# Binder design against an AP2 domain-containing protein from Oxalobacteraceae

Target, AP2 domain-containing protein (possibly one domain of the full protein): MPIKYVGCYEIDYTAERLRGCGSWGAYVAIFTQSPNPMHRYNVTSKQRVRADQLFATEAEAQEQAADAAQSLVASRQRKYSTGA

Starting antibody Fv, heavy chain (HC) and light chain (LC), each numbered sequentially: VH: EVQLVESGGGLVQPGGSLRLSCAASGFSVYDDFIHWVRQAPGKGLEWLGEILPKVVTTDYADSVKGRFTISADTSKNTAYLQMNSLRAEDTAVYYCARLLGWDSTGDDYYWGQGTLVTVSS VL: DIQMTQSPSSLSASVGDRVTITCRASQDINNFLAWYQQKPGKAPKLLIYSASSLQSGVPSRFSGSGSGTDFTLTISSLQPEDFATYYCQQALNGRLTFGQGTKVEIK

A model of the two together, with the target as the first chain:
């Protein structure tokens, strides 16, 4: 499973063939570090992203998964801005 | 100011369908996770699912997966909960909420007022 | 999914009492825990976030402690307006889960 880091977060991104067609779906899971290197906190369970799209290749789905993951991390971390 | 307003609740027969709306103001639903949470009369809070329109992703509690669908219309800044194959145990007050996760401060937590759904013969 | 177990399910106390409610997570959630107060007919109101951080506008008699799997909400001197049901919620991941609630009744 390909892995990308955004700050302190580890993003596991992958492509999986979709049931009933030959196209690929994009999937992500997000983890953050814990004091124990054998354990990471799972902050986003594996879920499909860009779900309105079908990708012709595994590589295209993986690229879209990696791109979507950056936006997803930002939305999970997001603090309400009050001028800070 | 951030506000969430649910609407669309009411009385429905078992096996029926109902769509709830969650109108947001003060932030864009495109950029934020919107959650649906319900509370049966006299019972606790039960998470139902979430949506992030920006990356077109949803997740659902096992109890409602396959029967409930969360969607959004960003041009109306509104999220929806489509409920199908309703059962008596789906009777509850339904809340939409903006509940940010692991780096959030208290300023990231907002709930709507809730809308009552009653599933009864 | 991460399960949250609250104790007790209900309690009765007098005005001025120290009230303690506990919450246990089925796995380590670090400090990603929120406490809510809910009164009948109202949406939950956030009291504590990040296990111990007091939400703006919440009286200082409320405090939270704990990390990992065991968490505590304390009301140092119960007031009449504190008659409510209290919930913990894990905030580690997006598949949110809540404790079953603790109803606080005034004797």
């Amino acid at each position: 499973m390909p892995i990308k880091y955004v700050g302190c977060y580890e993003i596991d991104y992958t492509a999986e063939r979709l049931r009933g067609c030959g196209s690929w779906g994009a999937y992500v899971a997000i983890f953050t570090q814990s004091p124990n290197p054998m354990h990471r906190y799972n902050v986003t369970s594996k879920q499909r992203v860009r779900a309105d799209q079908l990708f012709a290749t595994e590589a295209e789905a993986q690229e879209q998964a990696a791109d979507a993951a950056q936006s997803l991390v930002a939305s999970r971390q997001r603090k309400y801005s009050t001028g800070a | 100011e951030v506000q969430l307003v649910e609407s669309g609740g009411g009385l429905v027969q078992p096996g029926g369908s109902l769509r709830l709306s969650c109108a947001a103001s003060g932030f864009s639903v495109y950029d934020d996770f919107i959650h649906w949470v319900r509370q049966a009369p006299g019972k606790g809070l039960e998470w139902l699912g979430e949506i992030l329109p920006k990356v077109v992703t949803t997740d659902y509690a096992d109890s409602v997966k396959g029967r409930f669908t969360i969607s959004a219309d960003t041009s109306k800044n509104t999220a929806y909960l489509q409920m199908n194959s309703l059962r008596a145990e789906d009777t509850a007050v339904y809340y939409c909420a903006r509940l940010l996760g692991w780096d959030s401060t208290g300023d990231d937590y907002y709930w709507g007022q809730g809308t009552l759904v009653t599933v009864s013969s | 999914d991460i399960q949250m177990t609250q104790s007790p399910s209900s309690l009765s106390a007098s005005v001025g009492d120290r009230v303690t409610i506990t919450c246990r997570a089925s796995q380590d959630i670090n400090n990603f825990l929120a406490w809510y107060q809910q009164k009948p007919g109202k949406a939950p109101k956030l009291l504590i976030y990040s296990a111990s951080s007091l939400q703006s506008g919440v009286p200082s008699r409320f405090s939270g402690s704990g990390s990992g799997t065991d968490f505590t909400l304390t009301i140092s001197s119960l007031q009449p307006e504190d008659f409510a049901t209290y919930y913990c919620q894990q905030a580690l991941n997006g598949r949110l889960t809540f404790g079953q609630g603790t109803k606080v009744e005034i004797k």

All structures and binding outcomes here are computed, not measured, and any of them may be mistaken.

1. The first trial applies HC S104R/LC L92G to the starting antibody, which serves as the first reference. HC S104, in CDR-H3, sits at the edge of target R76 and R78 with little real contact. LC L92, in CDR-L3, packs against target Y41 and V43. With both changes swapped in, the antibody is predicted to end up a weaker binder, so the reference is unchanged. HC R104 now lies against target R78, a residue of the same charge, while LC G92 has only marginal contact with N42 and V43. Charge repulsion and the lost hydrophobic side chain are both plausible causes, but the trial does not separate them.

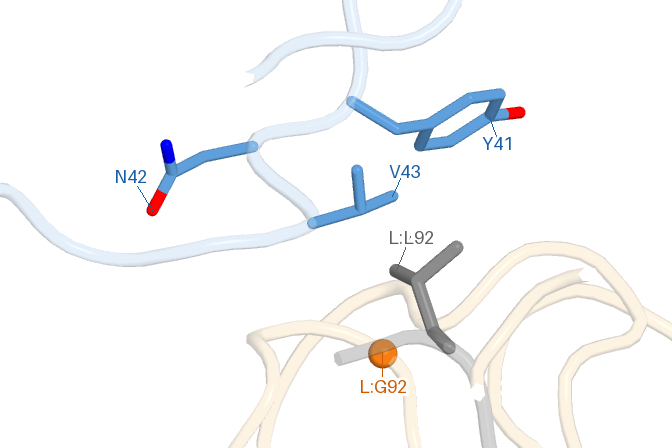
Close-up of LC L92G near target Y41, N42 and V43, with the old side chain in gray, the new one in orange and the target residues in blue. Each close-up shows one of several predicted models, with close polar atoms joined by dashes; the text goes by what most predictions agree on, which may be fewer bonds.

2. The next trial makes a single change, HC R98L, at the base of CDR-H3. In the reference, HC R98 only grazes target Y80. The model suggests that R98L leaves affinity for the target higher than before, and the leucine is carried forward in the new reference. HC L98 itself has no steady target contact. The visible gains are in the light chain, where N93 gives up packing on target V43 and forms hydrogen bonds with N42 and S45. The local contacts therefore do not explain the result directly. One possible reason is that the change removes a positive charge from a region where the target already presents R76, R78 and K79.

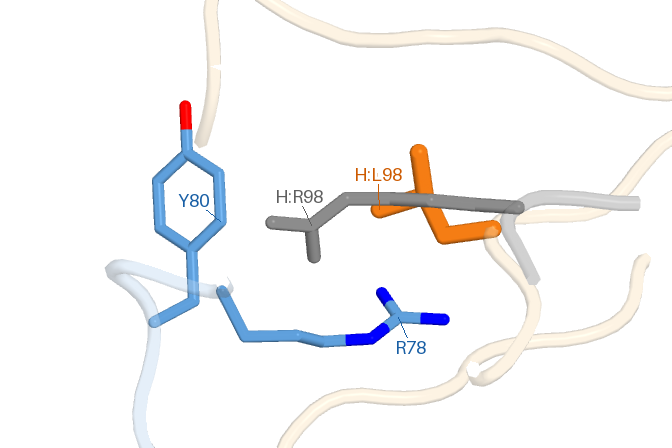
Close-up of HC R98L, with target R78 and Y80.

3. This trial combines HC D107E/LC G94P. HC D107, in CDR-H3, packs on target T82. LC G94, in CDR-L3, shares a backbone-to-backbone hydrogen bond with target V43. Introduced into this binder, the pair is predicted to be a setback for binding, and neither change is kept. HC E107 has only slight contact with target Y80. LC P94 packs on V43, T44 and R76, but the backbone hydrogen bond is gone, as are those of neighboring LC N93 to N42 and S45. The added packing may not repay the lost hydrogen bonds, although the contribution of D107E remains unknown.

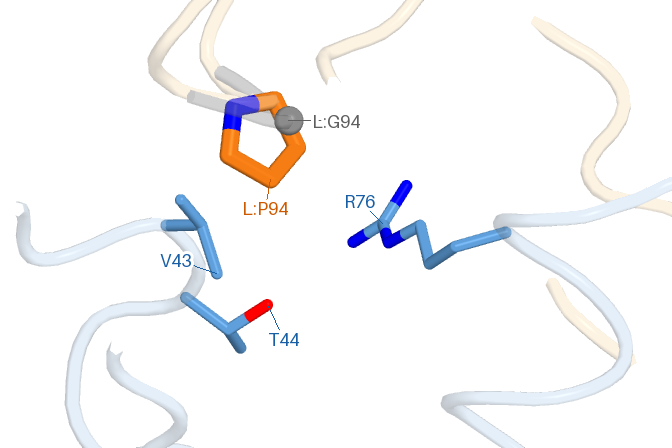
Close-up of LC G94P, with target V43, T44 and R76.

4. HC L52Y is tested alone. HC L52, in CDR-H2, packs on target L72 and S75 along a helix. When introduced into this binder, L52Y is predicted to impair binding to the target, and the reference keeps its leucine. The tyrosine still packs on L72 and S75, adds S71, and forms a side-chain hydrogen bond to the backbone of S71. HC D31 also gains a salt bridge with R78. Against this, HC F33 no longer packs on S75, and LC N93 loses its hydrogen bonds to N42. The local contacts look richer rather than poorer, so they do not account for the result; the larger, more polar side chain may simply fit this site less well.

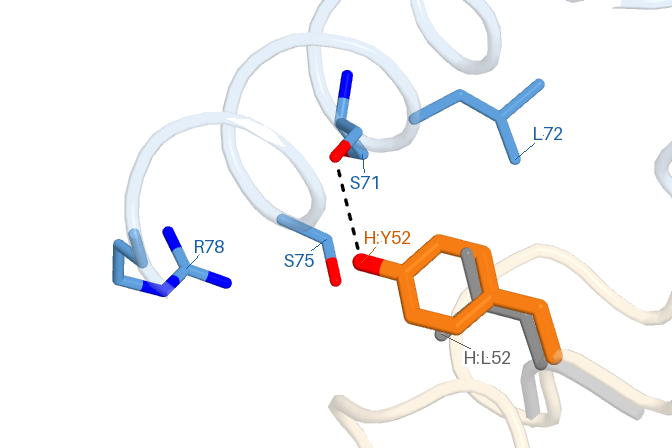
Close-up of HC L52Y, with target S71, L72, S75 and R78.

5. HC E50T is also a single change. HC E50, in CDR-H2, forms a salt bridge with target R76. With E50T in place, the binder is predicted to underperform the reference by a large margin, and the glutamate is retained. HC T50 has no steady target contact. HC D32 also stops packing on target Y80, and LC N93 exchanges its hydrogen bonds to N42 for packing on V43. The likely reason is electrostatic: threonine carries no charge with which to pair R76.

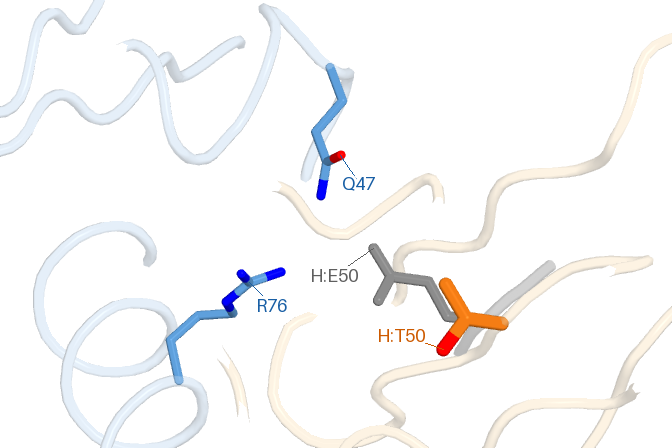
Close-up of HC E50T, with target Q47 and R76.

6. Four changes enter together: HC V56A/G106R and LC A91V/G94S. HC V56, in CDR-H2, packs on target R50, A51 and D52 and shares a backbone-to-backbone hydrogen bond with A51. HC G106 and LC A91 have no steady target contact, and LC G94 has its backbone hydrogen bond with V43. With the set swapped in, the antibody is predicted to end up a stronger binder, and all four changes pass into the new reference. HC A56 keeps the bond to A51 and its packing on R50 and D52. HC R106 packs on Y80, while LC V91 still has no steady contact. LC S94 preserves the backbone bond and adds a side-chain hydrogen bond to the backbone of V43. HC V55 also packs more widely, on V49, S71 and L72. The added polar contact and packing may contribute, but no single change can be credited.

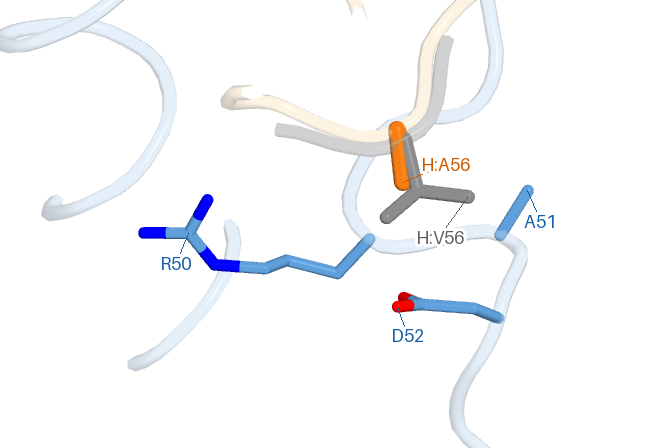
Close-up of HC V56A, with target R50, A51 and D52.

7. HC F33I tests a CDR-H1 residue that packs on target L72 and R76. The model suggests that F33I leaves affinity for the target lower than before, so phenylalanine stays. HC I33 packs on R76 but no longer on L72. Other heavy-chain contacts also disappear: D31 with R78, W102 with L72, and the hydrogen bond from D108 to the backbone of Y80. A smaller, non-aromatic side chain probably covers this surface less well.

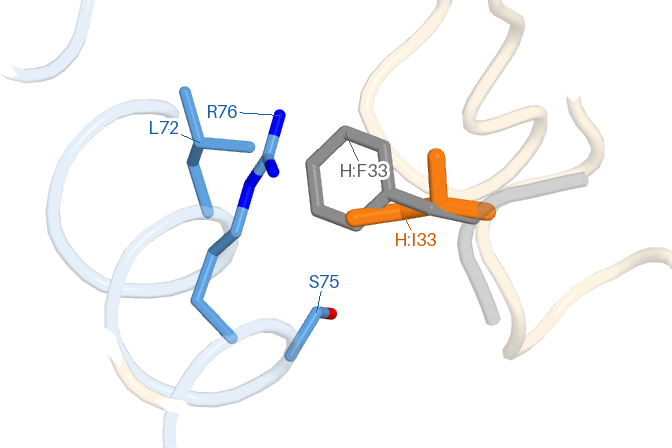
Close-up of HC F33I, with target L72, S75 and R76.

8. This trial pairs HC K54Q/LC L92F. HC K54, in CDR-H2, forms a hydrogen bond to target R50 through its own backbone, and LC L92 packs on Y41. Introduced into this binder, the pair is predicted to be a large setback for binding, and neither change is kept. HC Q54 retains the backbone hydrogen bond, and LC F92 still packs on Y41. Around them, LC D28 loses its packing on Y41, LC N30 loses its hydrogen bond to the same residue, and HC D103 no longer packs on R76. The bulkier phenylalanine may disturb the neighbors that share Y41, but the contacts do not fully explain so large a drop.

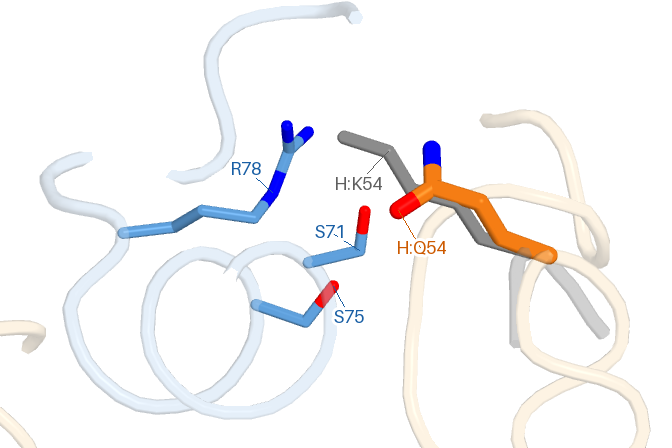
Close-up of HC K54Q, with target S71, S75 and R78.

9. HC L52I/LC L92G revisits two hydrophobic positions. HC L52 packs on target L72 and S75, and LC L92 packs on Y41. When introduced into this binder, the pair is predicted to impair binding to the target severely, and both leucines remain in the reference. The model cannot place either new residue reliably, so there are no trustworthy contacts from which to draw a reason.

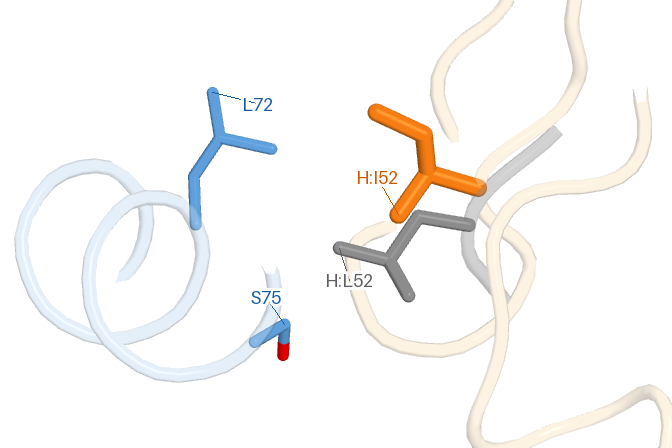
Close-up of HC L52I, with target L72 and S75.

10. HC T57S/LC S94A removes a methyl group from one residue and a hydroxyl group from the other. HC T57, in CDR-H2, hydrogen-bonds to target Q47 and to the backbone of R48, and packs on V49. LC S94 is bonded to V43 through both its backbone and its side chain. With both changes in place, the binder is predicted to underperform the reference, which is unchanged. HC S57 reproduces the contacts of the threonine. LC A94 keeps only the backbone bond, and HC V55 loses its packing on V49, S71 and L72. The missing serine hydroxyl is a plausible cause, though the trial does not isolate it.

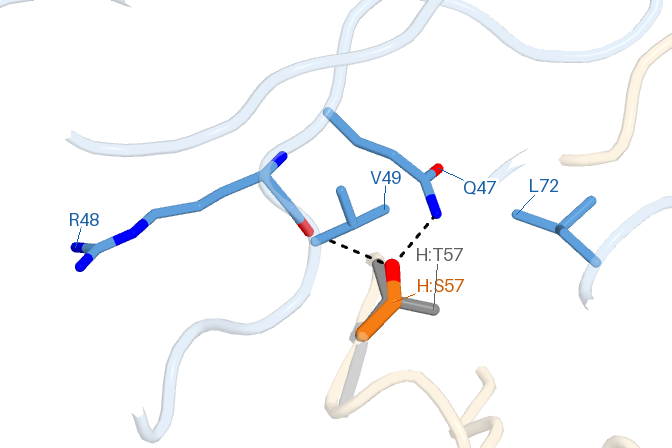
Close-up of HC T57S, with target Q47, R48, V49 and L72.

11. HC F33Y/T57P alters two heavy-chain contact residues. F33 packs on target L72 and R76; T57 hydrogen-bonds to Q47 and the R48 backbone and packs on V49. With both changes swapped in, the antibody is predicted to end up a far weaker binder, and neither is retained. HC Y33 packs on L72, S75 and R76 and gains a side-chain hydrogen bond to the backbone of L72. HC P57 is left with only slight contact near Q47, R48 and L72, and the backbone bond from HC K54 to R50 is lost. Proline has no side-chain hydroxyl to replace threonine's hydrogen bonds, which may explain part of the drop.

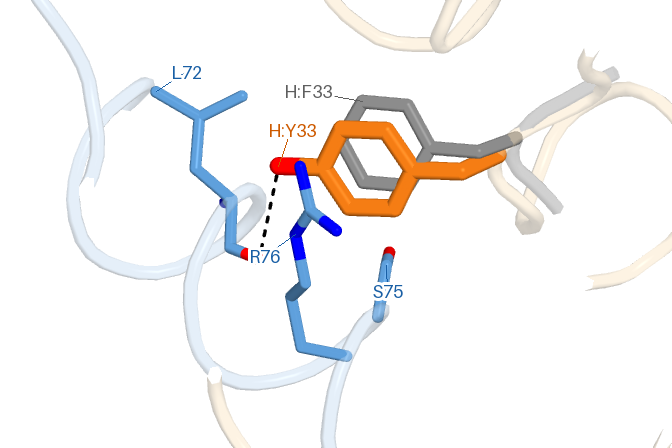
Close-up of HC F33Y in the F33Y/T57P pair, with target L72, S75 and R76.

12. HC R106S/LC N30D changes one residue at each side of the interface. HC R106, in CDR-H3, packs on target Y80. LC N30, in CDR-L1, packs on Y41 and hydrogen-bonds to it. The model suggests that the pair leaves affinity for the target about where it was, and the reference stays as it is. HC S106 forms a side-chain hydrogen bond to the backbone of R78, while LC D30 keeps its packing on Y41 but loses the hydrogen bond. The gain and the loss may offset each other.

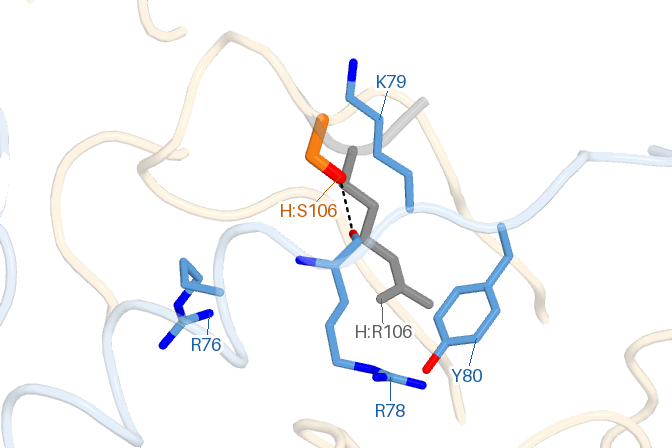
Close-up of HC R106S, with target R76, R78, K79 and Y80.

13. HC F27I/S28R/F33Y joins LC L92I. HC F27 only grazes target Y80, and HC S28 has no steady contact; HC F33 packs on L72 and R76, and LC L92 on Y41. Introduced into this binder, the set is predicted to be a large setback for binding, and none of it is carried forward. HC I27 now packs on Y80, and HC R28 lies loosely near A84. HC Y33 hydrogen-bonds to the backbone of L72 and packs on S75 and R76, while LC I92 still packs on Y41. HC W102, however, loses both its hydrogen bond to the V43 backbone and its packing on L72. That weakened tryptophan contact may matter, but the responsible change cannot be identified.

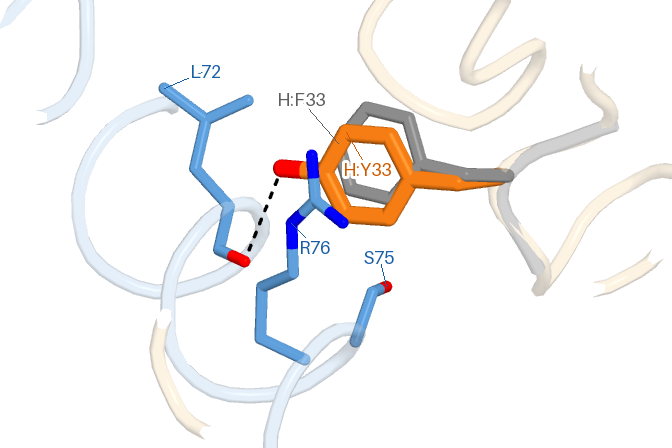
Close-up of HC F33Y in the F27I/S28R/F33Y and LC L92I set, with target L72, S75 and R76.

14. HC D103A/LC N93Y replaces two polar residues. HC D103, in CDR-H3, hydrogen-bonds to target Y9 and packs on R76 and Q77. LC N93 hydrogen-bonds to both the side chain and the backbone of N42. When introduced into this binder, the pair is predicted to improve binding to the target, and both changes enter the new reference. HC A103 packs on Y9, R76 and Q77, and LC Y93 packs on N42. HC F33 regains S75, LC L92 regains V43, and LC S94 gains a hydrogen bond to T44, although HC W102 loses its bond to the V43 backbone. Broader packing may outweigh the lost hydrogen bonds, with the credit still shared between the two changes.

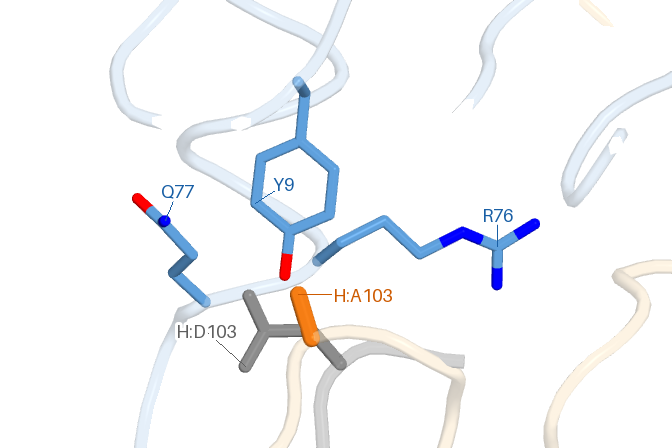
Close-up of HC D103A, with target Y9, R76 and Q77.

15. HC F33Y/S104K places tyrosine at position 33 and a positive charge in CDR-H3. HC F33 packs on target L72, S75 and R76, while HC S104 only grazes R76. With the pair in place, the binder is predicted to underperform the reference by a large margin, and neither change is kept. HC Y33 packs on the same residues as phenylalanine, and HC K104 has no steady contact. Packing is lost between HC L52 and L72, HC V55 and A68, and HC A103 and Y9. Lysine near a basic part of the target may be unfavorable, but the trial cannot separate it from the tyrosine.

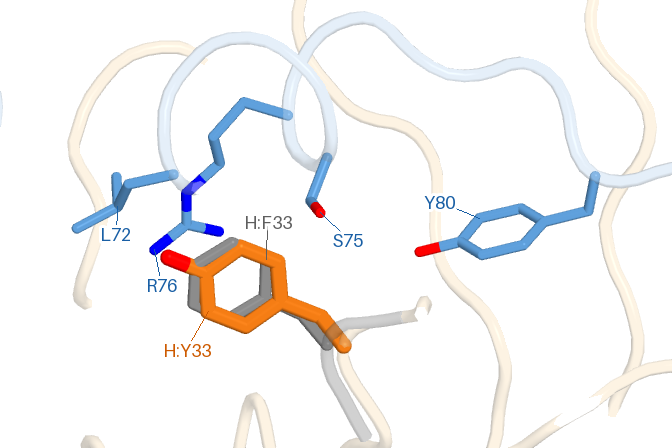
Close-up of HC F33Y in the F33Y/S104K pair, with target L72, S75, R76 and Y80.

The best design is the reference from trial 14, which carries HC R98L/V56A/D103A/G106R and LC A91V/N93Y/G94S and is predicted to bind far more strongly than the starting antibody: VH: EVQLVESGGGLVQPGGSLRLSCAASGFSVYDDFIHWVRQAPGKGLEWLGEILPKVATTDYADSVKGRFTISADTSKNTAYLQMNSLRAEDTAVYYCALLLGWASTRDDYYWGQGTLVTVSS VL: DIQMTQSPSSLSASVGDRVTITCRASQDINNFLAWYQQKPGKAPKLLIYSASSLQSGVPSRFSGSGSGTDFTLTISSLQPEDFATYYCQQVLYSRLTFGQGTKVEIK

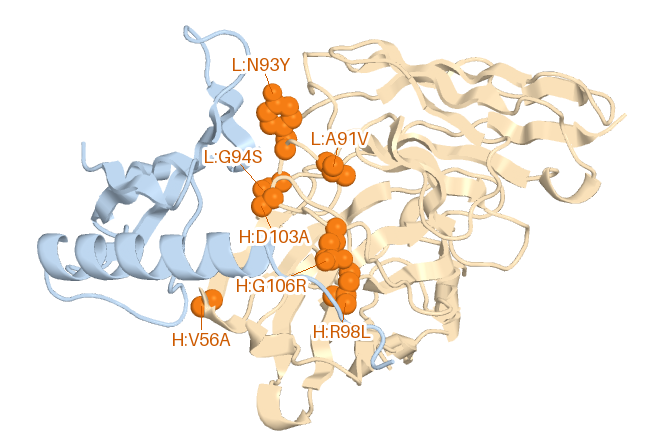
The whole final complex, with the target in pale blue, the binder in pale orange and the side chains that differ from the start as orange spheres.

**What this target wants from a binder**

The predictions favor an acidic side chain at HC 50 to pair with target R76; this is the clearest requirement, since E50T alone brings a large predicted loss. They also favor phenylalanine at HC 33 against L72, S75 and R76. Isoleucine is worse there on its own, and every set containing tyrosine falls far behind, though never in isolation. Leucine suits HC 52 on the same helix: tyrosine alone is worse, and isoleucine fails in a pair.

At HC 57, threonine's hydroxyl and methyl groups suit Q47, R48 and V49. Proline and serine appear only in losing pairs, so the evidence is less direct, particularly for serine, which keeps the contacts. In the light chain, leucine at 92 is the best choice seen against Y41 and V43, since glycine, phenylalanine and isoleucine all occur in losing combinations. Serine at LC 94 adds a side-chain hydrogen bond to the V43 backbone, whereas the proline and alanine pairs do worse. HC W102 spans Y9, V43, L72 and R76 in the final model, but it is never varied, so its importance is only inferred.

Extra positive charge near R76, R78 and K79 calls for caution: removing it at HC 98 helps, and adding it at HC 104 accompanies losses. It is not a blanket rule, because arginine at HC 106 belongs to an improved set. The predictions also advise against counting hydrogen bonds alone, as L52Y gains one and still loses ground, while D103A/N93Y gives some up and comes out ahead.